Scientist: The target is a DUF3244 domain-containing protein from a Chitinophagales bacterium.

Its sequence is: MKFFSTLCALFLSVLFSRAQTKILDSFIDWPSGNLTVFLSDSLPVQSVQILIGSAPDSSDLSNQTFSLGTNLTEADNMLILPIGSFSHGDYYMDILVTVEGNTVAEMEYKATYSN

The starting minibinder is: DIQFFNGFAVKIVEAGGQTYTLGAKAVKDEDDPDRLLARLIATNSDPAAPPVVAYIYLDEDDEEALEAFLEAIPEELVEDMLELYELALELARQ

In silico complex, binder last:
């Protein structure tokens, strides 16, 4: 029965799926301009979009997308992204990671570079 | 001079002609929120160099993982890294 097999496959997929890949943390190295993103698993990342704004809900300072075959470095549940250098100040960062066709986001993360 | 972002206690340190950014944060384990772990990171300003990272479960007294991390970073950074680690633990207890 095609309907039963399809439902069973979907149900088993849910039962065997870990929670969708999550962004656990992020860490920015201000001198090098590298952002490290910690993920809940080591699944291959298809793309990452980094939005940086001077205010919430803005991306006036940066809008970058990294994909396989670009400056996307993966190691043990981590992504290392060359987002560029910034002056001292407050920034609002959105991090969007696409894994297995699903996009997860950490929105309006405030990042402060201070003395 | 210790900075903070995303809950990390952070310090930028010059050692051996290189610039390092050190970070420490105590977080709840994703799979068991009753367990705390410390996430330690040391990065080099060279964008091609991978960061050195450790995850230290605070309830296991995981001295081996901490020692392995400290052995993987330049000796000049160890004292600063330990200062950040202790600060992260102190903040997590608040």
């Amino acid at each position: 029965m095609k309907f039963f097999s399809t439902l069973c496959a979907l149900f088993l997929s849910v039962l065997f799926s870990r929670a969708q890949t999550k962004i656990l943390d992020s860490f920015i190295d201000w001198p090098s301009g590298n952002l490290t993103v910690f993920l809940s698993d080591s699944l291959p990342v298809q793309s990452v979009q980094i939005l940086i704004g001077s205010a919430p809900d803005s991306s006036d300072l940066s809008n970058q997308t990294f994909s396989l075959g670009t400056n996307l470095t993966e190691a043990d549940n981590m992504l290392i992204l060359p987002i560029g250098s910034f002056s001292h100040g407050d920034y609002y960062m959105d991090i969007l990671v696409t894994v297995e066709g699903n996009t997860v986001a950490e929105m309006e993360y405030k990042a402060t570079y201070s003395n | 001079d210790i900075q903070f972002f995303n809950g990390f206690a952070v310090k930028i340190v010059e050692a051996g002609g290189q610039t390092y950014t050190l970070g420490a944060k105590a977080v709840k384990d994703e799979d068991d929120p009753d367990r705390l772990l410390a996430r330690l990171i040391a990065t080099n300003s060279d964008p091609a160099a991978p960061p050195v990272v450790a995850y230290i479960y605070l309830d296991e007294d995981d001295e081996e993982a901490l020692e392995a991390f400290l052995e993987a970073i330049p000796e000049e950074l160890v004292e600063d890294m330990l200062e950040l680690y202790e600060l992260a633990l102190e903040l997590a207890r608040q």

Colleague: All structures and binding outcomes here are computed, and none has been checked by experiment.

Scientist: What does Glu71→Asp do in the binder's helix?

Colleague: That variant is predicted to bind worse, so the starting design remains the incumbent. Glu71 has no steady contact with the target, and Asp keeps its charge, yet the variant has no reliable docked arrangement. The contacts don't explain why.

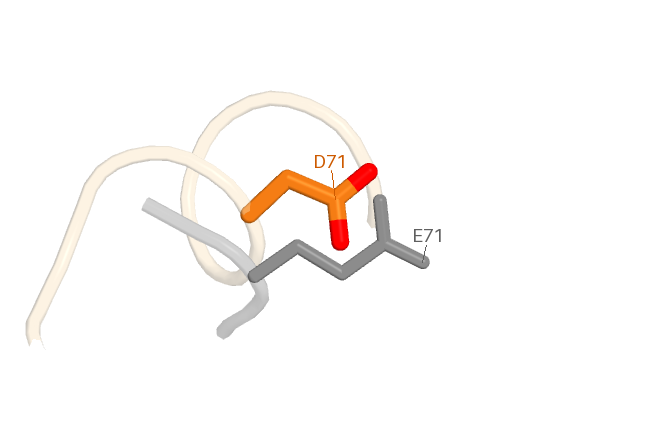
Glu71→Asp, with no target residue near enough to draw; close-ups show the old side chain in gray, the new in orange and target residues in blue. The close-ups each come from a single predicted structure, whose polar contacts are dashed; a bond that most other predictions lack is treated as absent in the text.

Scientist: And Ala38→Val, in the binder's fourth strand?

Colleague: This is computed to be favorable, and Val38 is carried forward. Neither side chain touches the target consistently, and the binder's Thr43 even loses its hydrogen bond to target Asp29. Valine's branched shape suits strands, so it may steady the binder's sheet.

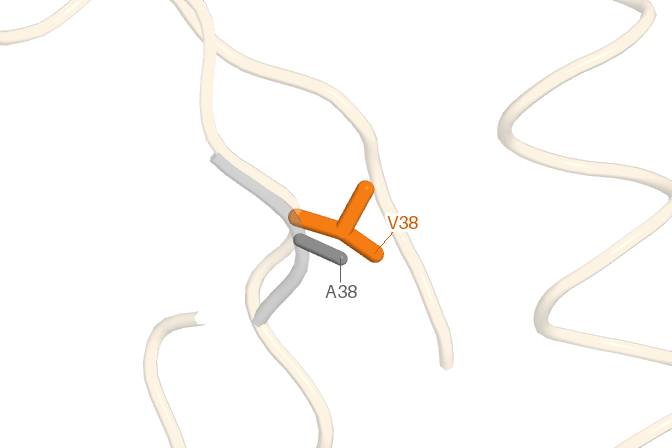
Ala38→Val, with no target residue close enough to show.

Scientist: What about Ser45→His, in a binder loop?

Colleague: Predicted binding is much weaker. Serine only grazes the target's Asp29, Pro31 and Ser32, whereas histidine hydrogen-bonds to Asp29 and rests against the other two. But binder Phe5 loses target Ile28 and Ala111, and binder Thr19 loses target Pro31. The larger ring may gain its local contacts by shifting the rest of the interface.

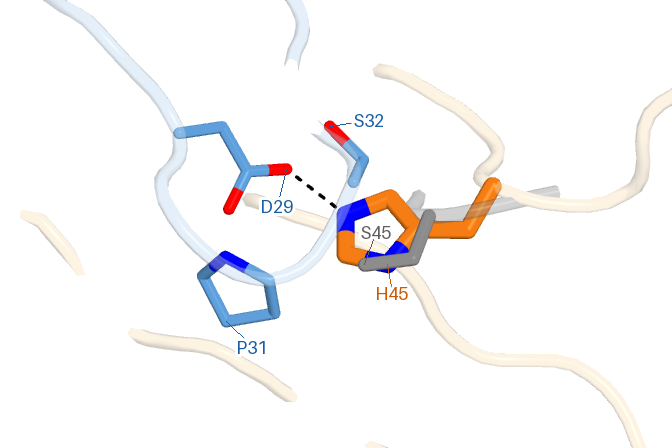
Ser45→His beside target Asp29, Pro31 and Ser32.

Scientist: How does Gly23→Ser fare in the third strand?

Colleague: It is predicted to bind far worse. The glycine just brushes target Phe27, and with serine the binder finds no dependable pose. Having no side chain, glycine probably leaves room for that aromatic ring.

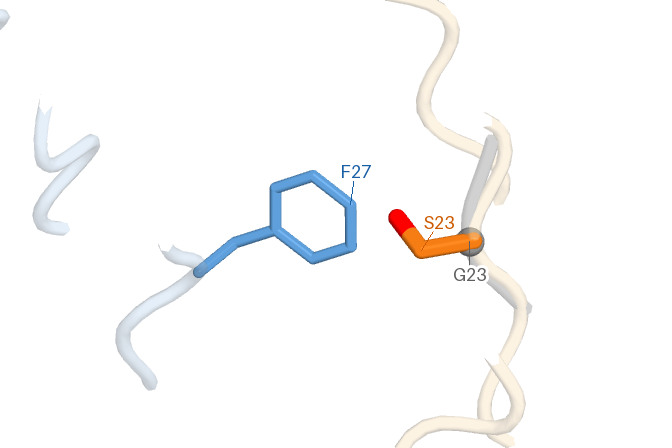
Gly23→Ser near target Phe27, overlaid on the incumbent's pose.

Scientist: Suppose Asn6→Asp and Lys25→Tyr come together?

Colleague: The pair is computed to be strongly unfavorable, with no trustworthy placement on the target. In the incumbent, loop residue Asn6 hydrogen-bonds to the target's Asp25, Ser26 and Tyr109, while Lys25, in the third strand, forms a salt bridge with that Asp25. Adding a negative charge and removing a positive one beside an aspartate could well be costly, though neither mutation can be singled out.

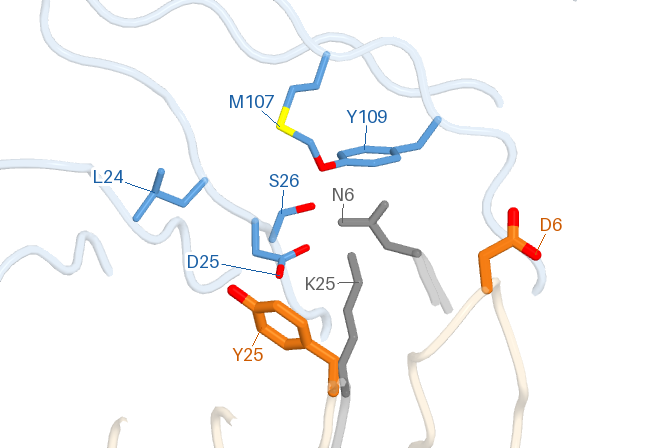
Asn6→Asp and Lys25→Tyr overlaid on the incumbent's pose, near target Asp25, Ser26 and Tyr109.

Scientist: What comes of Phe5→Tyr in the first strand?

Colleague: Predicted binding is about the same, and the incumbent keeps Phe5. Phenylalanine lies against the target's Ser26, Phe27, Ile28, Trp30, Met93 and Ala111; tyrosine retains only Trp30. Elsewhere, binder Ser45 and Pro47 reach target Ser32 and binder Tyr55 meets target Met78, while binder Thr19 and Val53 lose packing. The added hydroxyl seems to reshuffle the fit, with gains offsetting losses.

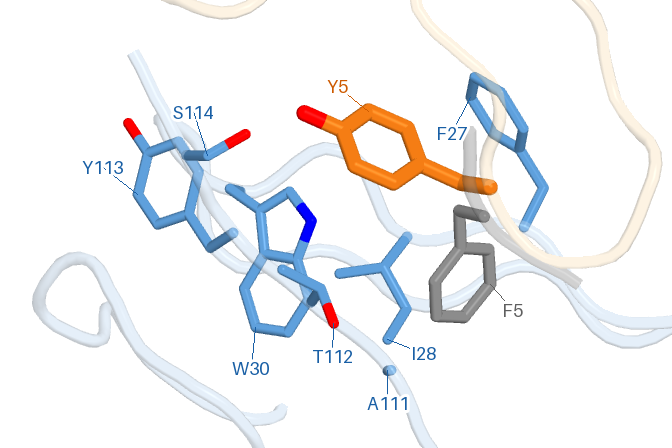
Phe5→Tyr among target residues including Phe27, Ile28, Trp30 and Ala111.

Scientist: And Ile12→Val in the second strand?

Colleague: That variant is predicted to bind much worse. Isoleucine reaches target Pro31, but valine, one carbon shorter, does not, and binder Thr19 loses the same proline. New hydrogen bonds from binder Gln3 to the target's Asn115 backbone and from binder Thr43 to target Asp29 don't compensate. Nonpolar cover over Pro31 appears to matter.

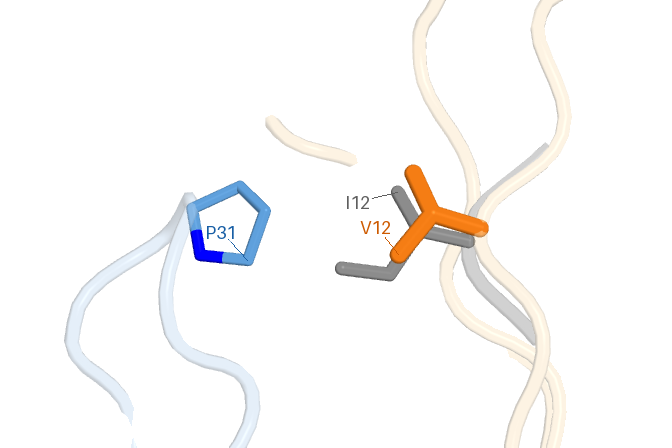
Ile12→Val next to target Pro31.

Scientist: What happens with Pro47→Asp, in the loop after the fourth strand?

Colleague: Predicted binding is stronger, so Asp47 joins Val38 in the incumbent. Neither proline nor aspartate makes a lasting target contact, which leaves the gain unexplained. The loop may benefit from a freer backbone or a more water-friendly side chain.

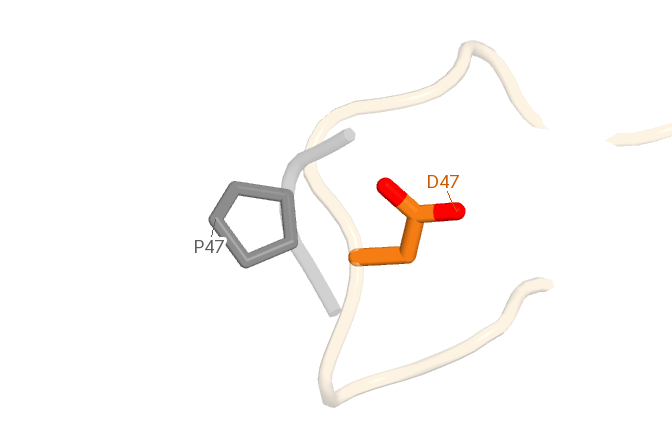
Pro47→Asp, with the earlier binder overlaid on the variant's pose and no target residue near enough to draw.

Scientist: How about Ile41→Thr in the fourth strand?

Colleague: It is computed to be highly unfavorable. Isoleucine sits against the target's Phe27 and Thr36, and threonine keeps only Phe27. Binder Val10 also loses target Phe27, and binder Phe5 loses target Ile28 and Ala111. A smaller, polar residue here probably loosens the whole hydrophobic cluster.

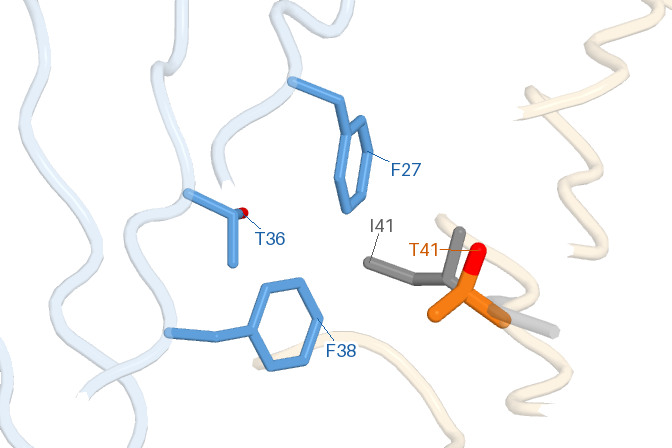
Ile41→Thr with target Phe27, Thr36 and Phe38.

Scientist: What if Thr21→His is combined with Pro51→Tyr?

Colleague: Together they are predicted to bind far worse, and no convincing complex emerges. Thr21, in the third strand, nestles against target Phe27 and hydrogen-bonds to target Asp29. Loop residue Pro51 rests on target Ile80. Both replacements are bulkier and could crowd the interface, but their effects can't be separated.

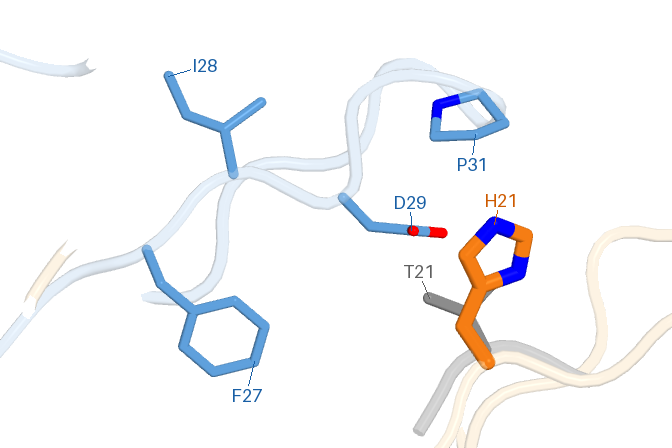
Thr21→His near target Phe27, Ile28, Asp29 and Pro31.

Scientist: And Pro50→Leu, in that same binder loop?

Colleague: Predicted binding is much weaker, and the docking becomes uncertain. Pro50 has no steady target contact to lose. Its rigid ring may instead shape the loop that presents the binder's Pro51 to target Ile80.

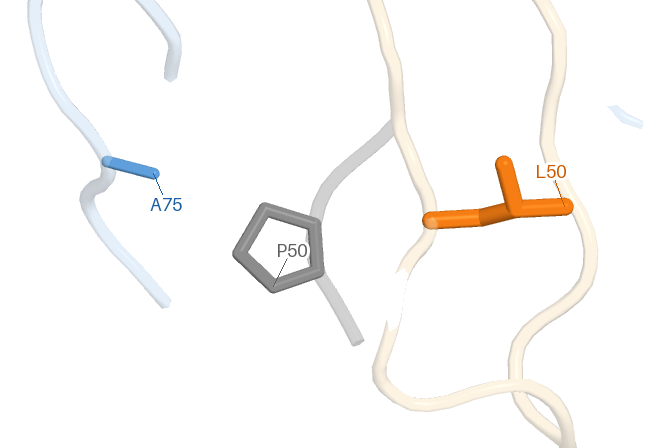
Pro50→Leu near target Ala75, overlaid on the incumbent's pose.

Scientist: What does Gly23→Tyr do?

Colleague: This variant is predicted to bind far worse. Glycine's light touch on target Phe27 gives way to no reliable pose at all. With both small serine and large tyrosine rejected, the likeliest reading is that this spot has no room for a side chain.

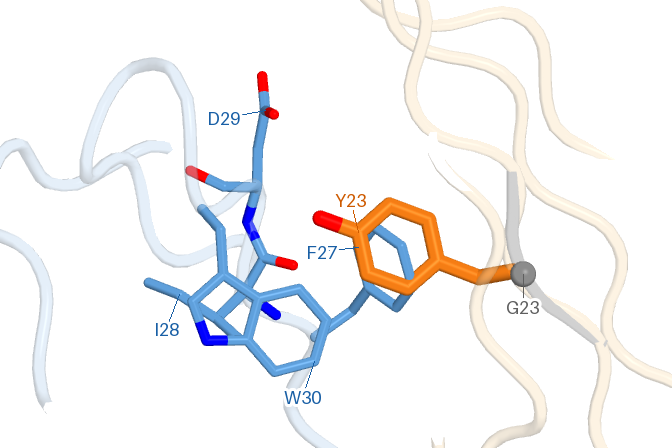
Gly23→Tyr overlaid on the incumbent's pose, with target Phe27, Ile28, Asp29 and Trp30.

Scientist: How do the loop mutations Glu30→Arg and Ser45→Met fare together?

Colleague: They are computed to be very unfavorable, leaving the binder without a credible position. In the incumbent, Glu30 touches target Leu24, and Ser45 now hydrogen-bonds to target Asp29 and lies against target Pro31. Arginine reverses the charge near target Lys22, while methionine adds bulk and removes the hydroxyl. Either or both could be responsible.

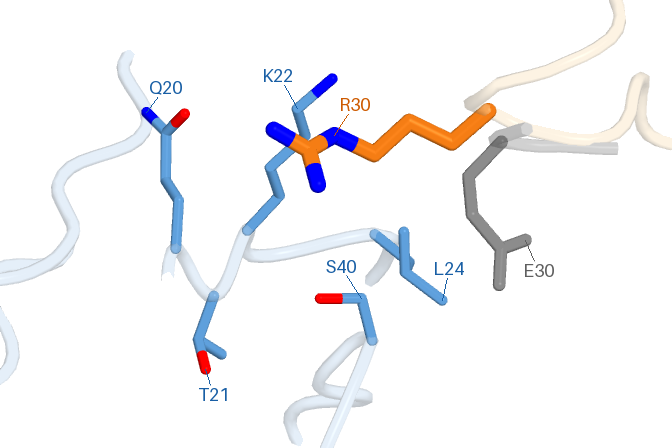
Glu30→Arg overlaid on the incumbent's pose, near target residues including Lys22 and Leu24.

Scientist: What about Arg39→Tyr in the fourth strand?

Colleague: It is predicted to bind worse. Arginine makes a salt bridge with target Asp25 and leans on target Phe38, whereas tyrosine only skims the target's Leu24 and Asp25. Binder Gln3 picks up target Tyr113, but binder Glu30 loses target Leu24. The missing charge pair is a plausible cause.

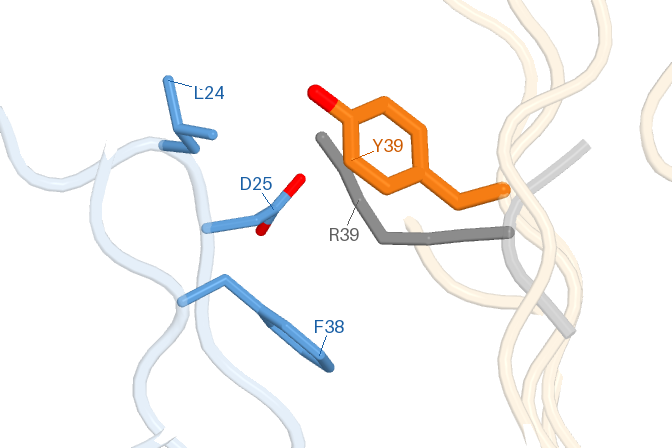
Arg39→Tyr with target Leu24, Asp25 and Phe38.

Scientist: And Ser45→Lys?

Colleague: Predicted binding is far weaker. Lysine lies along the target's Pro31 and Ser32 but gives up serine's hydrogen bond to target Asp29, and forms no salt bridge there. Binder Thr43 bonds to that aspartate instead. Since histidine makes the hydrogen bond and also fares badly, size looks like the shared problem at position 45.

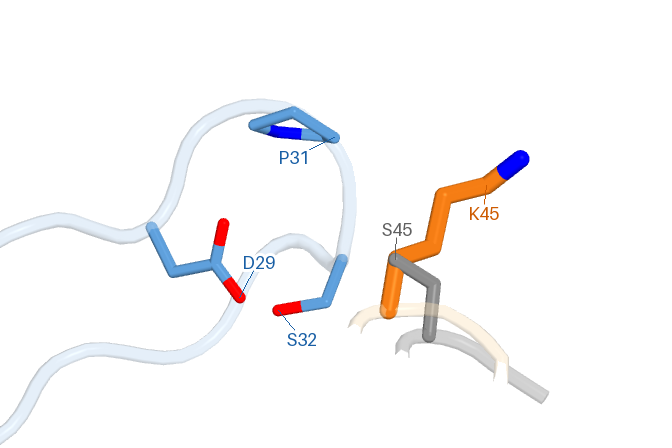
Ser45→Lys beside target Asp29, Pro31 and Ser32.

Scientist: What comes of Val10→Thr, in the second strand, together with Glu71→Asp?

Colleague: The pair is predicted to bind better, and both mutations enter the incumbent. Threonine has nearly valine's shape and keeps its contact with target Phe27, while position 71 still has no steady target partner. These contacts don't account for the gain. Asp71 alone is computed to be unfavorable in the starting design, which makes Thr10 tempting to credit, but the background differs and Thr10 has no separate test.

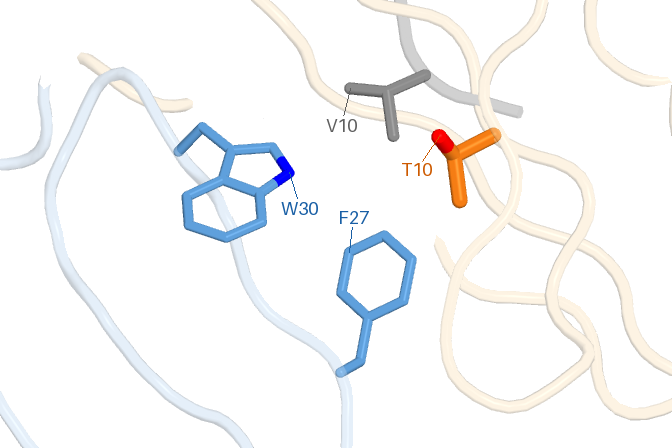
Val10→Thr near target Phe27 and Trp30.

Scientist: How does Lys25→Gln fare?

Colleague: It is computed to be strongly unfavorable. Lysine's salt bridge to target Asp25 becomes a neutral hydrogen bond, and binder Arg39 stops packing against that aspartate. Binder Tyr55 gains target Phe38, but that is not enough. As with the earlier variant containing Tyr25, the result suggests that this site needs a positive charge.

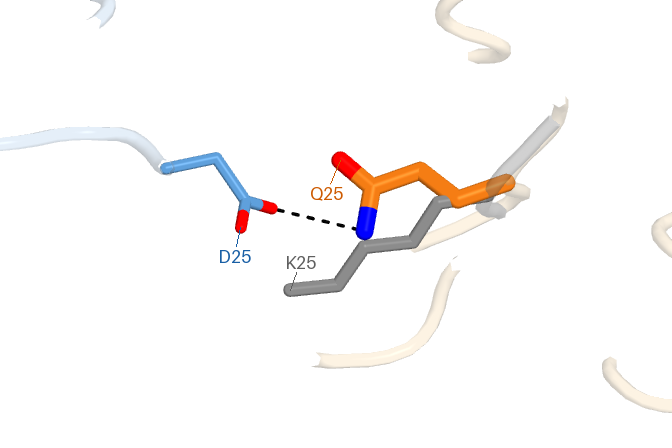
Lys25→Gln facing target Asp25.

Scientist: And Thr10→Val with Pro50→Leu?

Colleague: That variant is predicted to bind much worse and has no dependable pose. In the incumbent, Thr10 touches target Phe27 and Pro50 just grazes target Ile80. Leu50 alone has a similar effect in an earlier background, so it is the likelier cause, and we learn little about valine versus threonine.

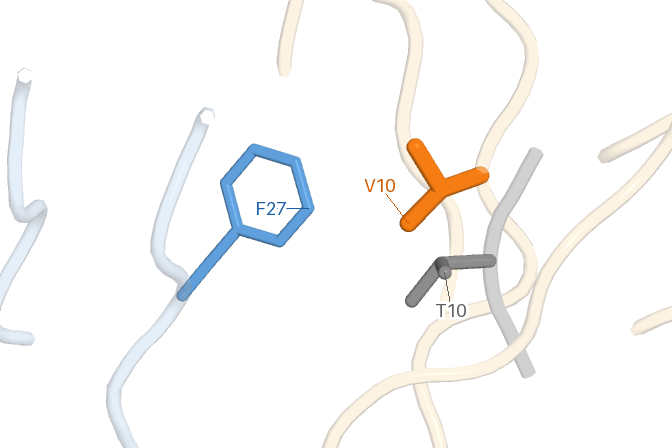
Thr10→Val next to target Phe27.

Scientist: Which design comes out best overall?

Colleague: The one carrying Val10→Thr, Ala38→Val, Pro47→Asp and Glu71→Asp. It is predicted to bind far better than the start, with a confidently modelled interface, although only Thr10 among these touches the target steadily.

Its sequence is: DIQFFNGFATKIVEAGGQTYTLGAKAVKDEDDPDRLLVRLIATNSDDAAPPVVAYIYLDEDDEEALEAFLDAIPEELVEDMLELYELALELARQ

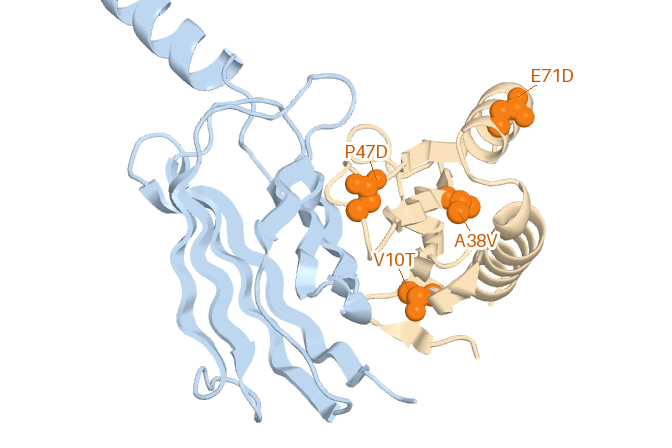
The final complex, with the target in pale blue, the binder in pale orange and the side chains that differ from the start as orange spheres.

Scientist: So what does this target want from a binder?

Colleague: The predictions favor a sheet that fits closely around target Phe27, using the binder's Phe5, Phe8, Thr10, Thr21 and Ile41, with Gly23 apparently leaving space. Position 5 tolerates either phenylalanine or tyrosine, but position 41 prefers nonpolar isoleucine to threonine. Binder Ile12 needs its full length to cover target Pro31 alongside binder Thr19. Binder Pro51 and Val53 add packing on the target's Ile80, Met78 and Phe38.

Around that core, they favor positive Lys25 and Arg39 on the binder facing target Asp25, with binder Asn6 hydrogen-bonding nearby. Target Asp29 is served by the binder's small hydroxyl residues, Thr21 and Ser45, and binder Glu30 pairs with target Lys22.

They argue against a side chain at binder position 23, bulk at 45, shrinking Ile12 or Ile41, removing the positive charges near target Asp25, and replacing binder Pro50 with leucine. With those features preserved, the predicted gains come from modest changes, mostly at positions outside direct contact with the target.